The target is an RNA-directed DNA polymerase from Actinomycetota, an enzyme that copies RNA into DNA. Its binding site is mostly helical, with hydrophobic side chains lying among charged and polar ones.

Target sequence: MNTDELEHALHGAEQRVLKIQTKLHRWARDDPHRRFDDVFNLVADPAFLLVGWDRVRGNKGARTAGVDGRTARSVAAEQGVEEFLDELRSQLRDRSFRPLPVRERTIPKTGGKLRRLGIPTVADRVVQASLKLVMEPIFEADFLPCSYGFRPKRRAHDAVAEVHYLASSPRKYEWIVEGDIKACFEEISHPALMGLVRVRIGDNRVLALVKAFLKAGILDEDRLRRETTTGTPQGGILSPPTQVATSTSR

The starting design is a 65-residue minibinder with three helices: SVKEELFDLQKLIVSSGVKSEDIFEKFVYILGQYMLRMYFGFSISKKNLRRQIKELKKEVRRYAQ

All structures and binding effects here are computed predictions, so experiments might tell a different story.

At the start, binder helix 2 supplies most of the interface, lying against target residues that include Phe143, Val160, Phe185 and Leu193. Helix 1 contributes Phe7, the loop after helix 2 hydrogen-bonds to target Lys132 and Glu136, and helix 3 touches the target through Gln52. Throughout, residues numbered above 100 belong to the target and the others to the binder. Each variant makes one mutation in the working design, meaning the best so far, and is compared with it.

With phenylalanine in place of Leu31 on helix 2, the modelled interface is essentially unchanged. Leucine rests on target Phe185, and the ring also reaches Ile188, Ser189 and Ala192. However, the binder shifts, and Tyr39 loses Leu193 and Leu219. Gains and losses may cancel, and leucine stays.

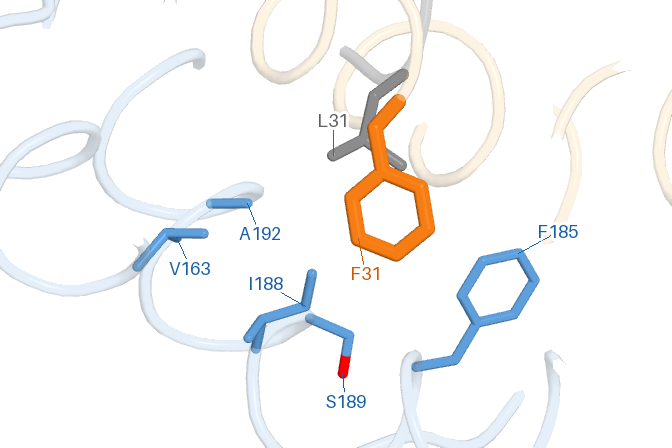
Phenylalanine (orange) in place of Leu31 (gray), with target residues including Phe185, Ile188 and Ser189 in blue. These views use one predicted model apiece and draw its polar contacts as dashes; the text counts only contacts that most of the models share.

Methionine in place of Ile44, in the loop, also leaves the modelled interface about level. Isoleucine has no consistent partner, and methionine only grazes target Phe139 and Glu140. The binder resettles, gaining contacts at Val28 and Tyr29 while losing some at Phe7 and Glu25. The mutation is set aside.

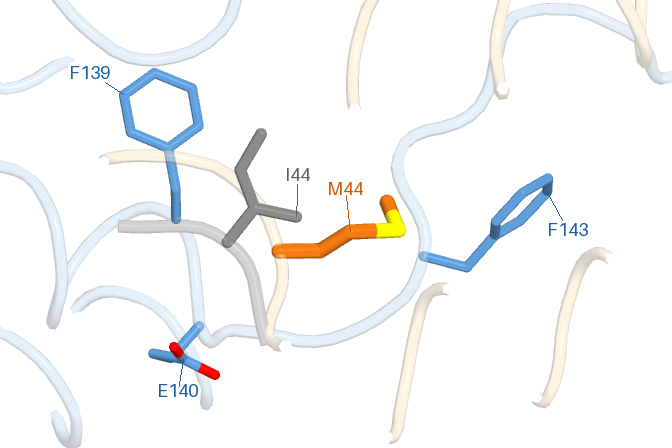
Methionine in place of Ile44 near target Phe139, Glu140 and Phe143, with the old binder overlaid on the new pose.

Lysine in place of Glu25, on helix 2, improves the modelled interface. Both side chains touch target Val160, but lysine reaches His164 too. As the binder moves, Val28 meets Ala192, Tyr29 meets Leu196 and Leu31 meets Ile188. The benefit may come from this better hydrophobic seating as much as from the reversed charge. Lys25 enters the working design.

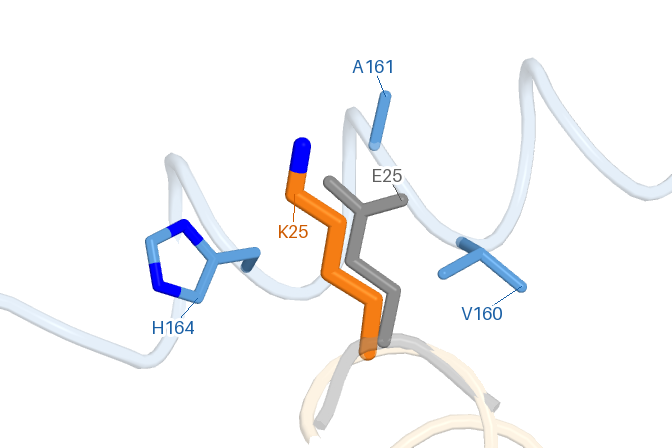
Lysine in place of Glu25 near target Val160 and His164, with the old binder overlaid on the new pose.

The modelled interface deteriorates with asparagine in place of Gln52, on helix 3. In the working design this glutamine no longer has a stable target contact. The shorter amide brushes target Phe150 and the binder shifts, but these contacts do not explain the loss.

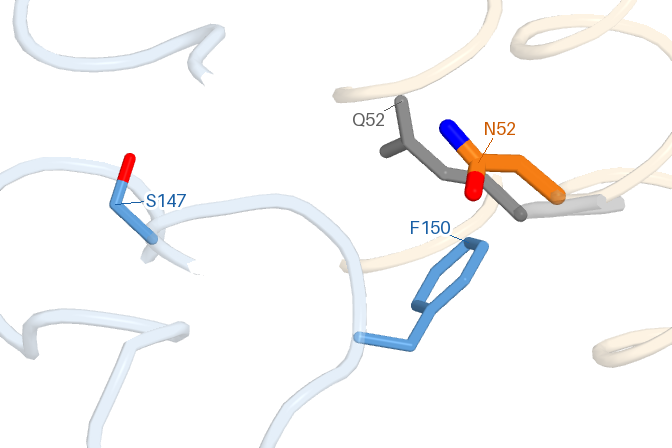
Asparagine in place of Gln52, beside target Ser147 and Phe150.

With leucine in place of Lys26, on helix 2, the modelled interface deteriorates sharply. Lysine only skims target Val160, whereas leucine settles on Pro145. The binder gains contacts around Ile176 and Val177, but Val28 and Leu31 both leave Ala192. A new hydrophobic contact can apparently draw a helix away from a better position.

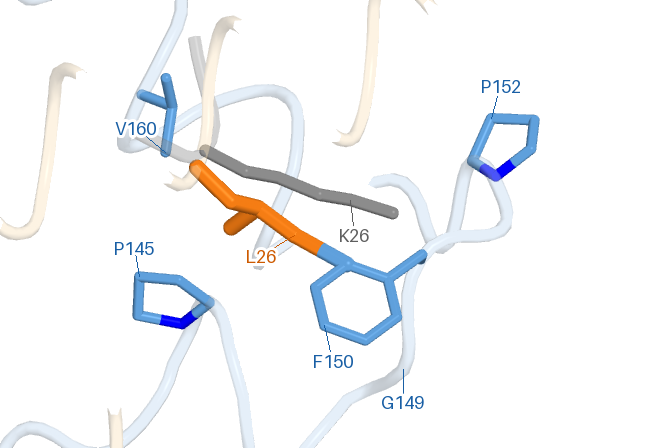
Leucine in place of Lys26, with target Pro145, Phe150 and Val160.

Histidine in place of Gln52 makes the modelled interface deteriorate. Unlike glutamine, its ring lies against target Phe150, yet the binder moves and Ile44 loses Phe143. Both replacements at this position approach Phe150 without benefit, so glutamine remains.

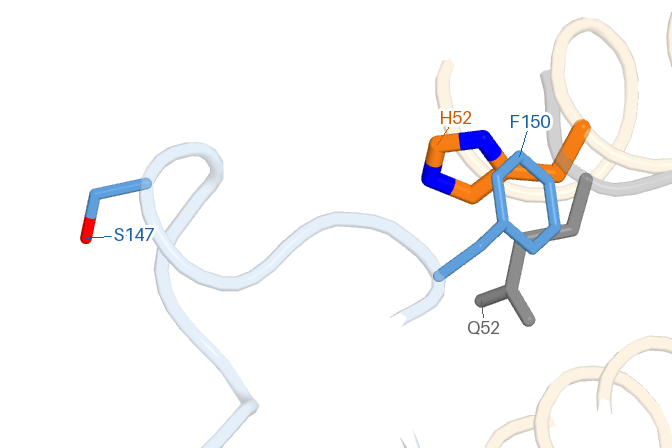
Histidine in place of Gln52, beside target Ser147 and Phe150.

Glycine in place of Met35, on helix 2, leaves the modelled interface much as it was. Methionine covers target Ser189 and Leu193, while glycine hardly reaches Leu193. In the shifted pose, Gln10 touches Ile181 and hydrogen-bonds to the backbone of Ile176 and Gly179, which may compensate. The working design keeps methionine.

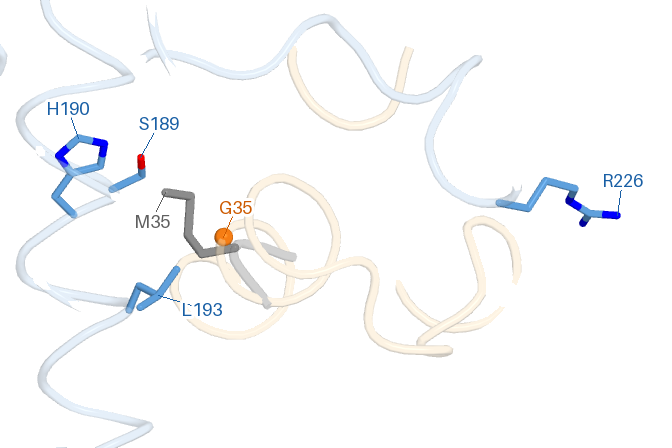
Glycine in place of Met35, near target Ser189, His190 and Leu193.

With phenylalanine in place of Leu36, on helix 2, the modelled interface deteriorates. Leucine sits among target Phe143, Leu193 and Leu196, and the ring adds Phe139 and Val197. Meanwhile Val28, Tyr29 and Leu31 lose the contacts that arrived with Lys25. The larger side chain seems to gain locally at the expense of the rest of its helix.

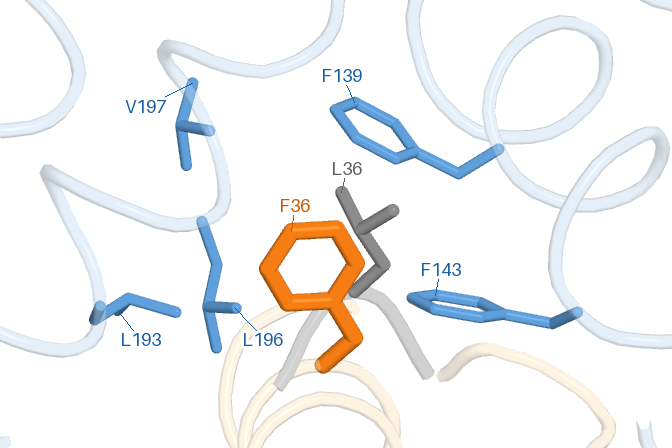
Phenylalanine in place of Leu36, among target Phe139, Phe143, Leu193, Leu196 and Val197.

Methionine in place of Gly32 causes a large deterioration in the modelled interface. This helix 2 glycine lies just within reach of target Ala192, Leu193 and Leu196. Methionine takes up Ala192 and Leu196, while Val28 and Tyr29 lose those same partners. Having no side chain here probably lets the helix approach closely.

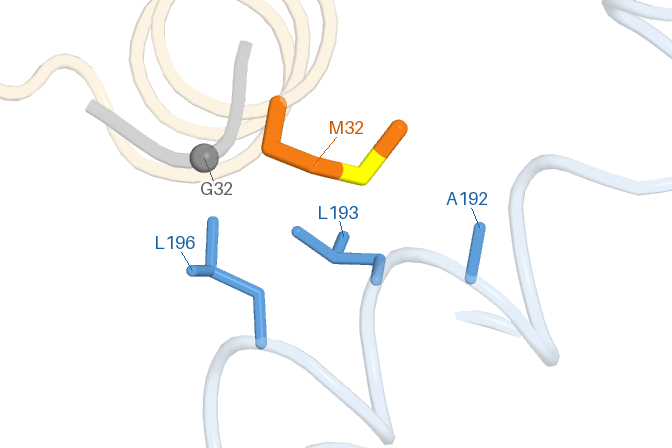
Methionine in place of Gly32, facing target Ala192, Leu193 and Leu196.

Tryptophan in place of Leu31 improves the modelled interface. Leucine by now touches target Phe185, Ile188, Ser189 and Ala192. Tryptophan keeps the hydrophobic partners and hydrogen-bonds to Ser189, and the accompanying shift gives Arg37 a salt bridge to Glu227, although near the like-charged Arg223. The indole offers a broad face and a hydrogen-bond donor, which may be why it helps where phenylalanine did not, though phenylalanine was tried before Lys25 was present. Trp31 is carried forward.

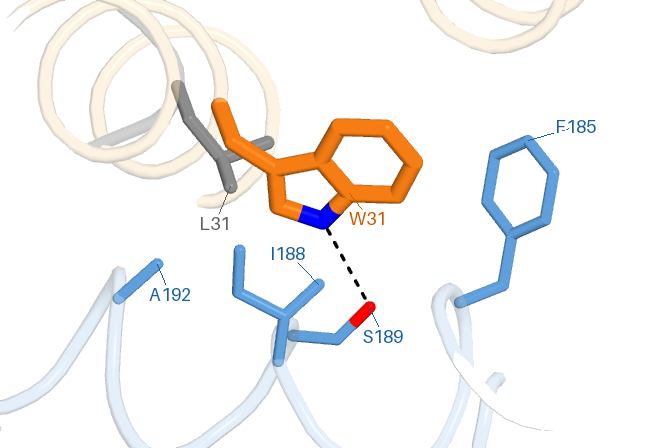
Tryptophan in place of Leu31, against target Phe185, Ile188, Ser189 and Ala192.

With phenylalanine in place of Gln10, on helix 1, the modelled interface improves. Glutamine makes only glancing contact with target Ile181, Cys184 and Phe185. The ring packs against these and extends to Leu166 and Ile188, plausibly filling a nonpolar patch that suits an amide poorly. Salt bridges also form from Lys3 to Glu186 and from Lys11 to Glu178, although the hydrogen bonds from Trp31 to Ser189 and Tyr39 to His190 disappear. Phe10 joins the working design.

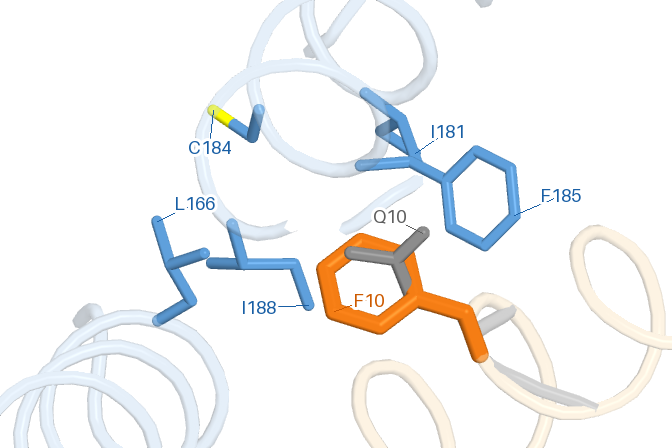
Phenylalanine in place of Gln10 among target Leu166, Ile181, Cys184, Phe185 and Ile188, with the old binder overlaid on the new pose.

The modelled interface deteriorates badly with phenylalanine in place of Met35. The ring keeps target Leu193 but gives up Ser189, and the displaced binder loses contacts at Lys3, Phe10 and Val28. Since glycine was tolerated earlier, the trouble is more likely rigid bulk than the absence of methionine.

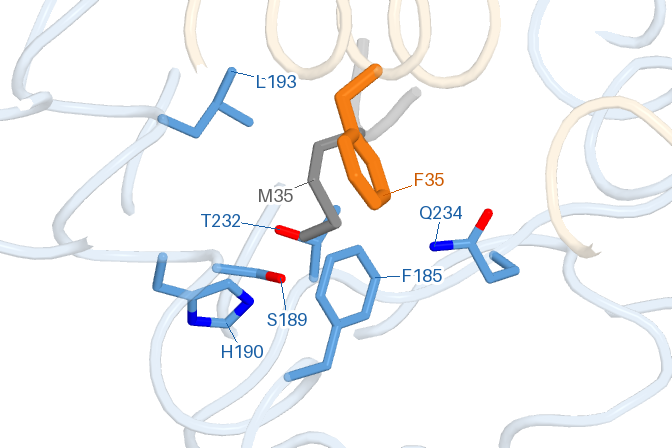
Phenylalanine in place of Met35, near target Phe185, Ser189, His190 and Leu193.

With tryptophan in place of Phe7, on helix 1, the modelled interface deteriorates greatly. Both rings touch target Ile181, Lys182 and Phe185, but tryptophan loses Glu178. Nearby, Lys3 leaves Phe185 and Phe10 leaves Cys184. The bigger ring may disturb its neighbours, though these modest changes do not fully explain so large a loss.

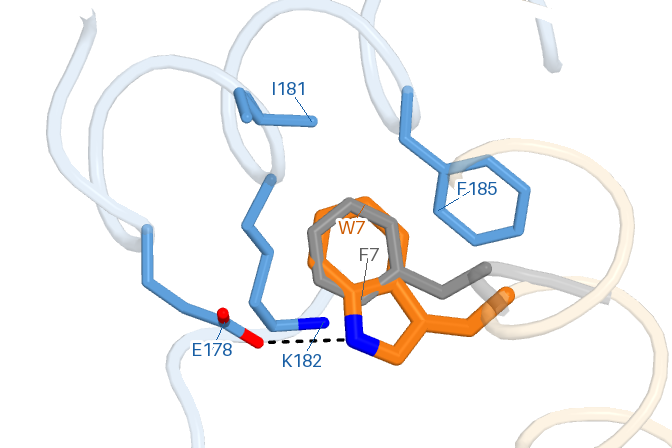
Tryptophan in place of Phe7, beside target Glu178, Ile181, Lys182 and Phe185.

Proline in place of Phe40 brings a severe deterioration of the modelled interface. At the end of helix 2, phenylalanine nestles among target Gln128, Leu131, Met135, Val210 and Phe213. The variant cannot be placed reliably on the target, so its contacts are unknown. Proline removes the aromatic ring and lacks the backbone NH that a helix uses, and either change could be responsible.

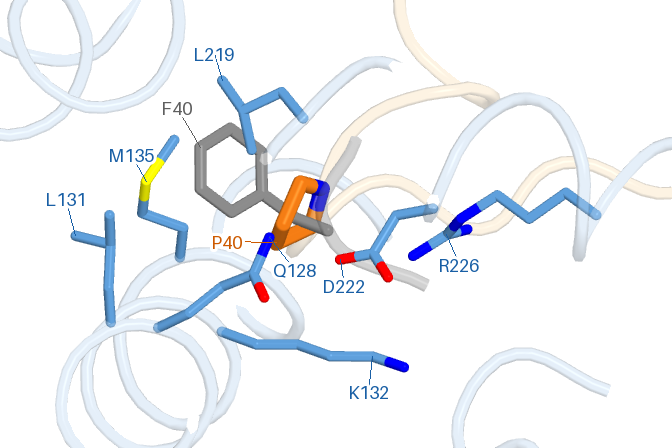
Proline in place of Phe40, with target Gln128, Leu131, Lys132 and Met135.

With tyrosine in place of Leu36, the modelled interface deteriorates steeply. Tyrosine keeps target Phe143 and Leu193 and adds Phe139 and Val197, but loses Leu196. The binder shifts, making some new contacts while breaking the salt bridge from Lys3 to Glu186. Both aromatic replacements appear too bulky here, and a hydroxyl in nonpolar surroundings may add a further cost.

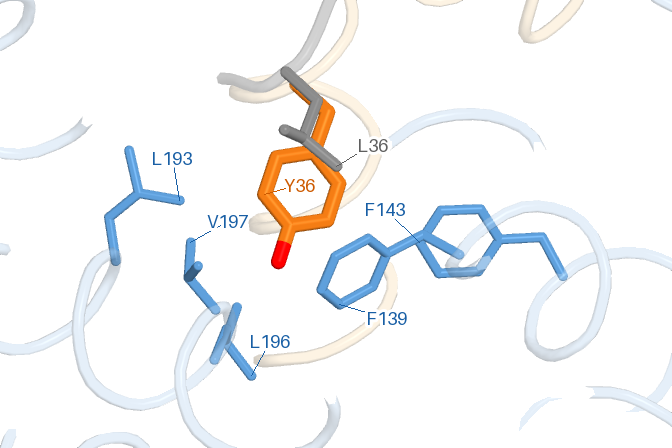
Tyrosine in place of Leu36, among target Phe139, Phe143, Leu193, Leu196 and Val197.

Lysine in place of Ser15, on helix 1, improves the modelled interface. Serine lightly touches target Tyr173, while lysine has no lasting partner. Neighbouring Val14 now rests on Tyr173, and Lys11 loses Ile181. The effect may be indirect, perhaps reflecting lysine's greater preference for a helix, but the contacts leave this open. Lys15 is kept.

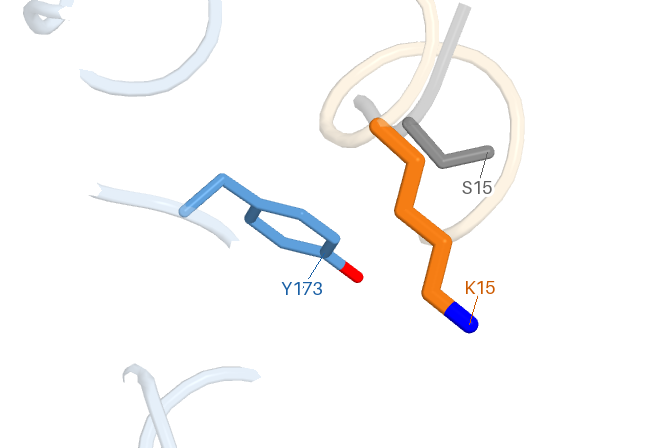
Lysine in place of Ser15, near target Tyr173.

With lysine in place of Arg50, on helix 3, the modelled interface deteriorates. Neither side chain holds a contact with the target, and the charge is conserved. Elsewhere, Arg37 parts from Arg223 and loses its salt bridge to Glu227. That loss may matter, although its link to position 50 is unclear. Arginine stays.

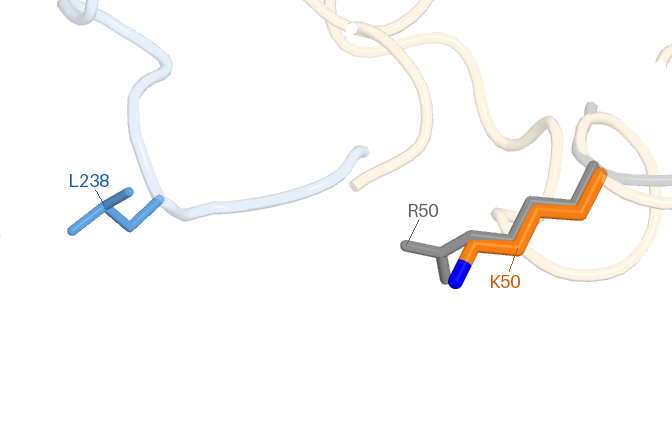
Lysine in place of Arg50, with target Leu238.

The best design overall combines phenylalanine in place of Gln10, lysine in place of Ser15, lysine in place of Glu25 and tryptophan in place of Leu31. Its modelled interface is greatly improved over the start and is predicted with confidence.

Final sequence: SVKEELFDLFKLIVKSGVKSEDIFKKFVYIWGQYMLRMYFGFSISKKNLRRQIKELKKEVRRYAQ

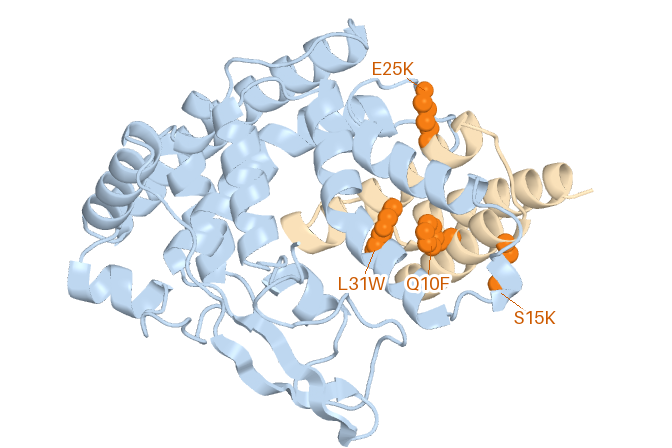
The final complex, with the target pale blue, the binder pale orange and the side chains that differ from the start as orange spheres.

Against this target, the predictions favor aromatic side chains around target Phe185: phenylalanine at binder positions 7 and 10, and tryptophan at 31, which in the final model hydrogen-bonds to the Phe185 backbone. They also favor keeping Phe40 in the patch around target Met135 and Phe213. Lysine is preferred at 25 and 15, while Lys3, Lys11 and Arg37 pair with target glutamates.

Where helix 2 passes target Ala192, Leu193 and Leu196, the predictions favor restraint: glycine at 32, leucine at 36, and methionine or even glycine at 35. They disfavor aromatic rings at 35 and 36, methionine at 32, tryptophan at 7, leucine at 26 and proline at 40, and they support leaving Arg50 and Gln52 alone. An added contact tends to help the modelled interface only when the rest of the binder stays well seated.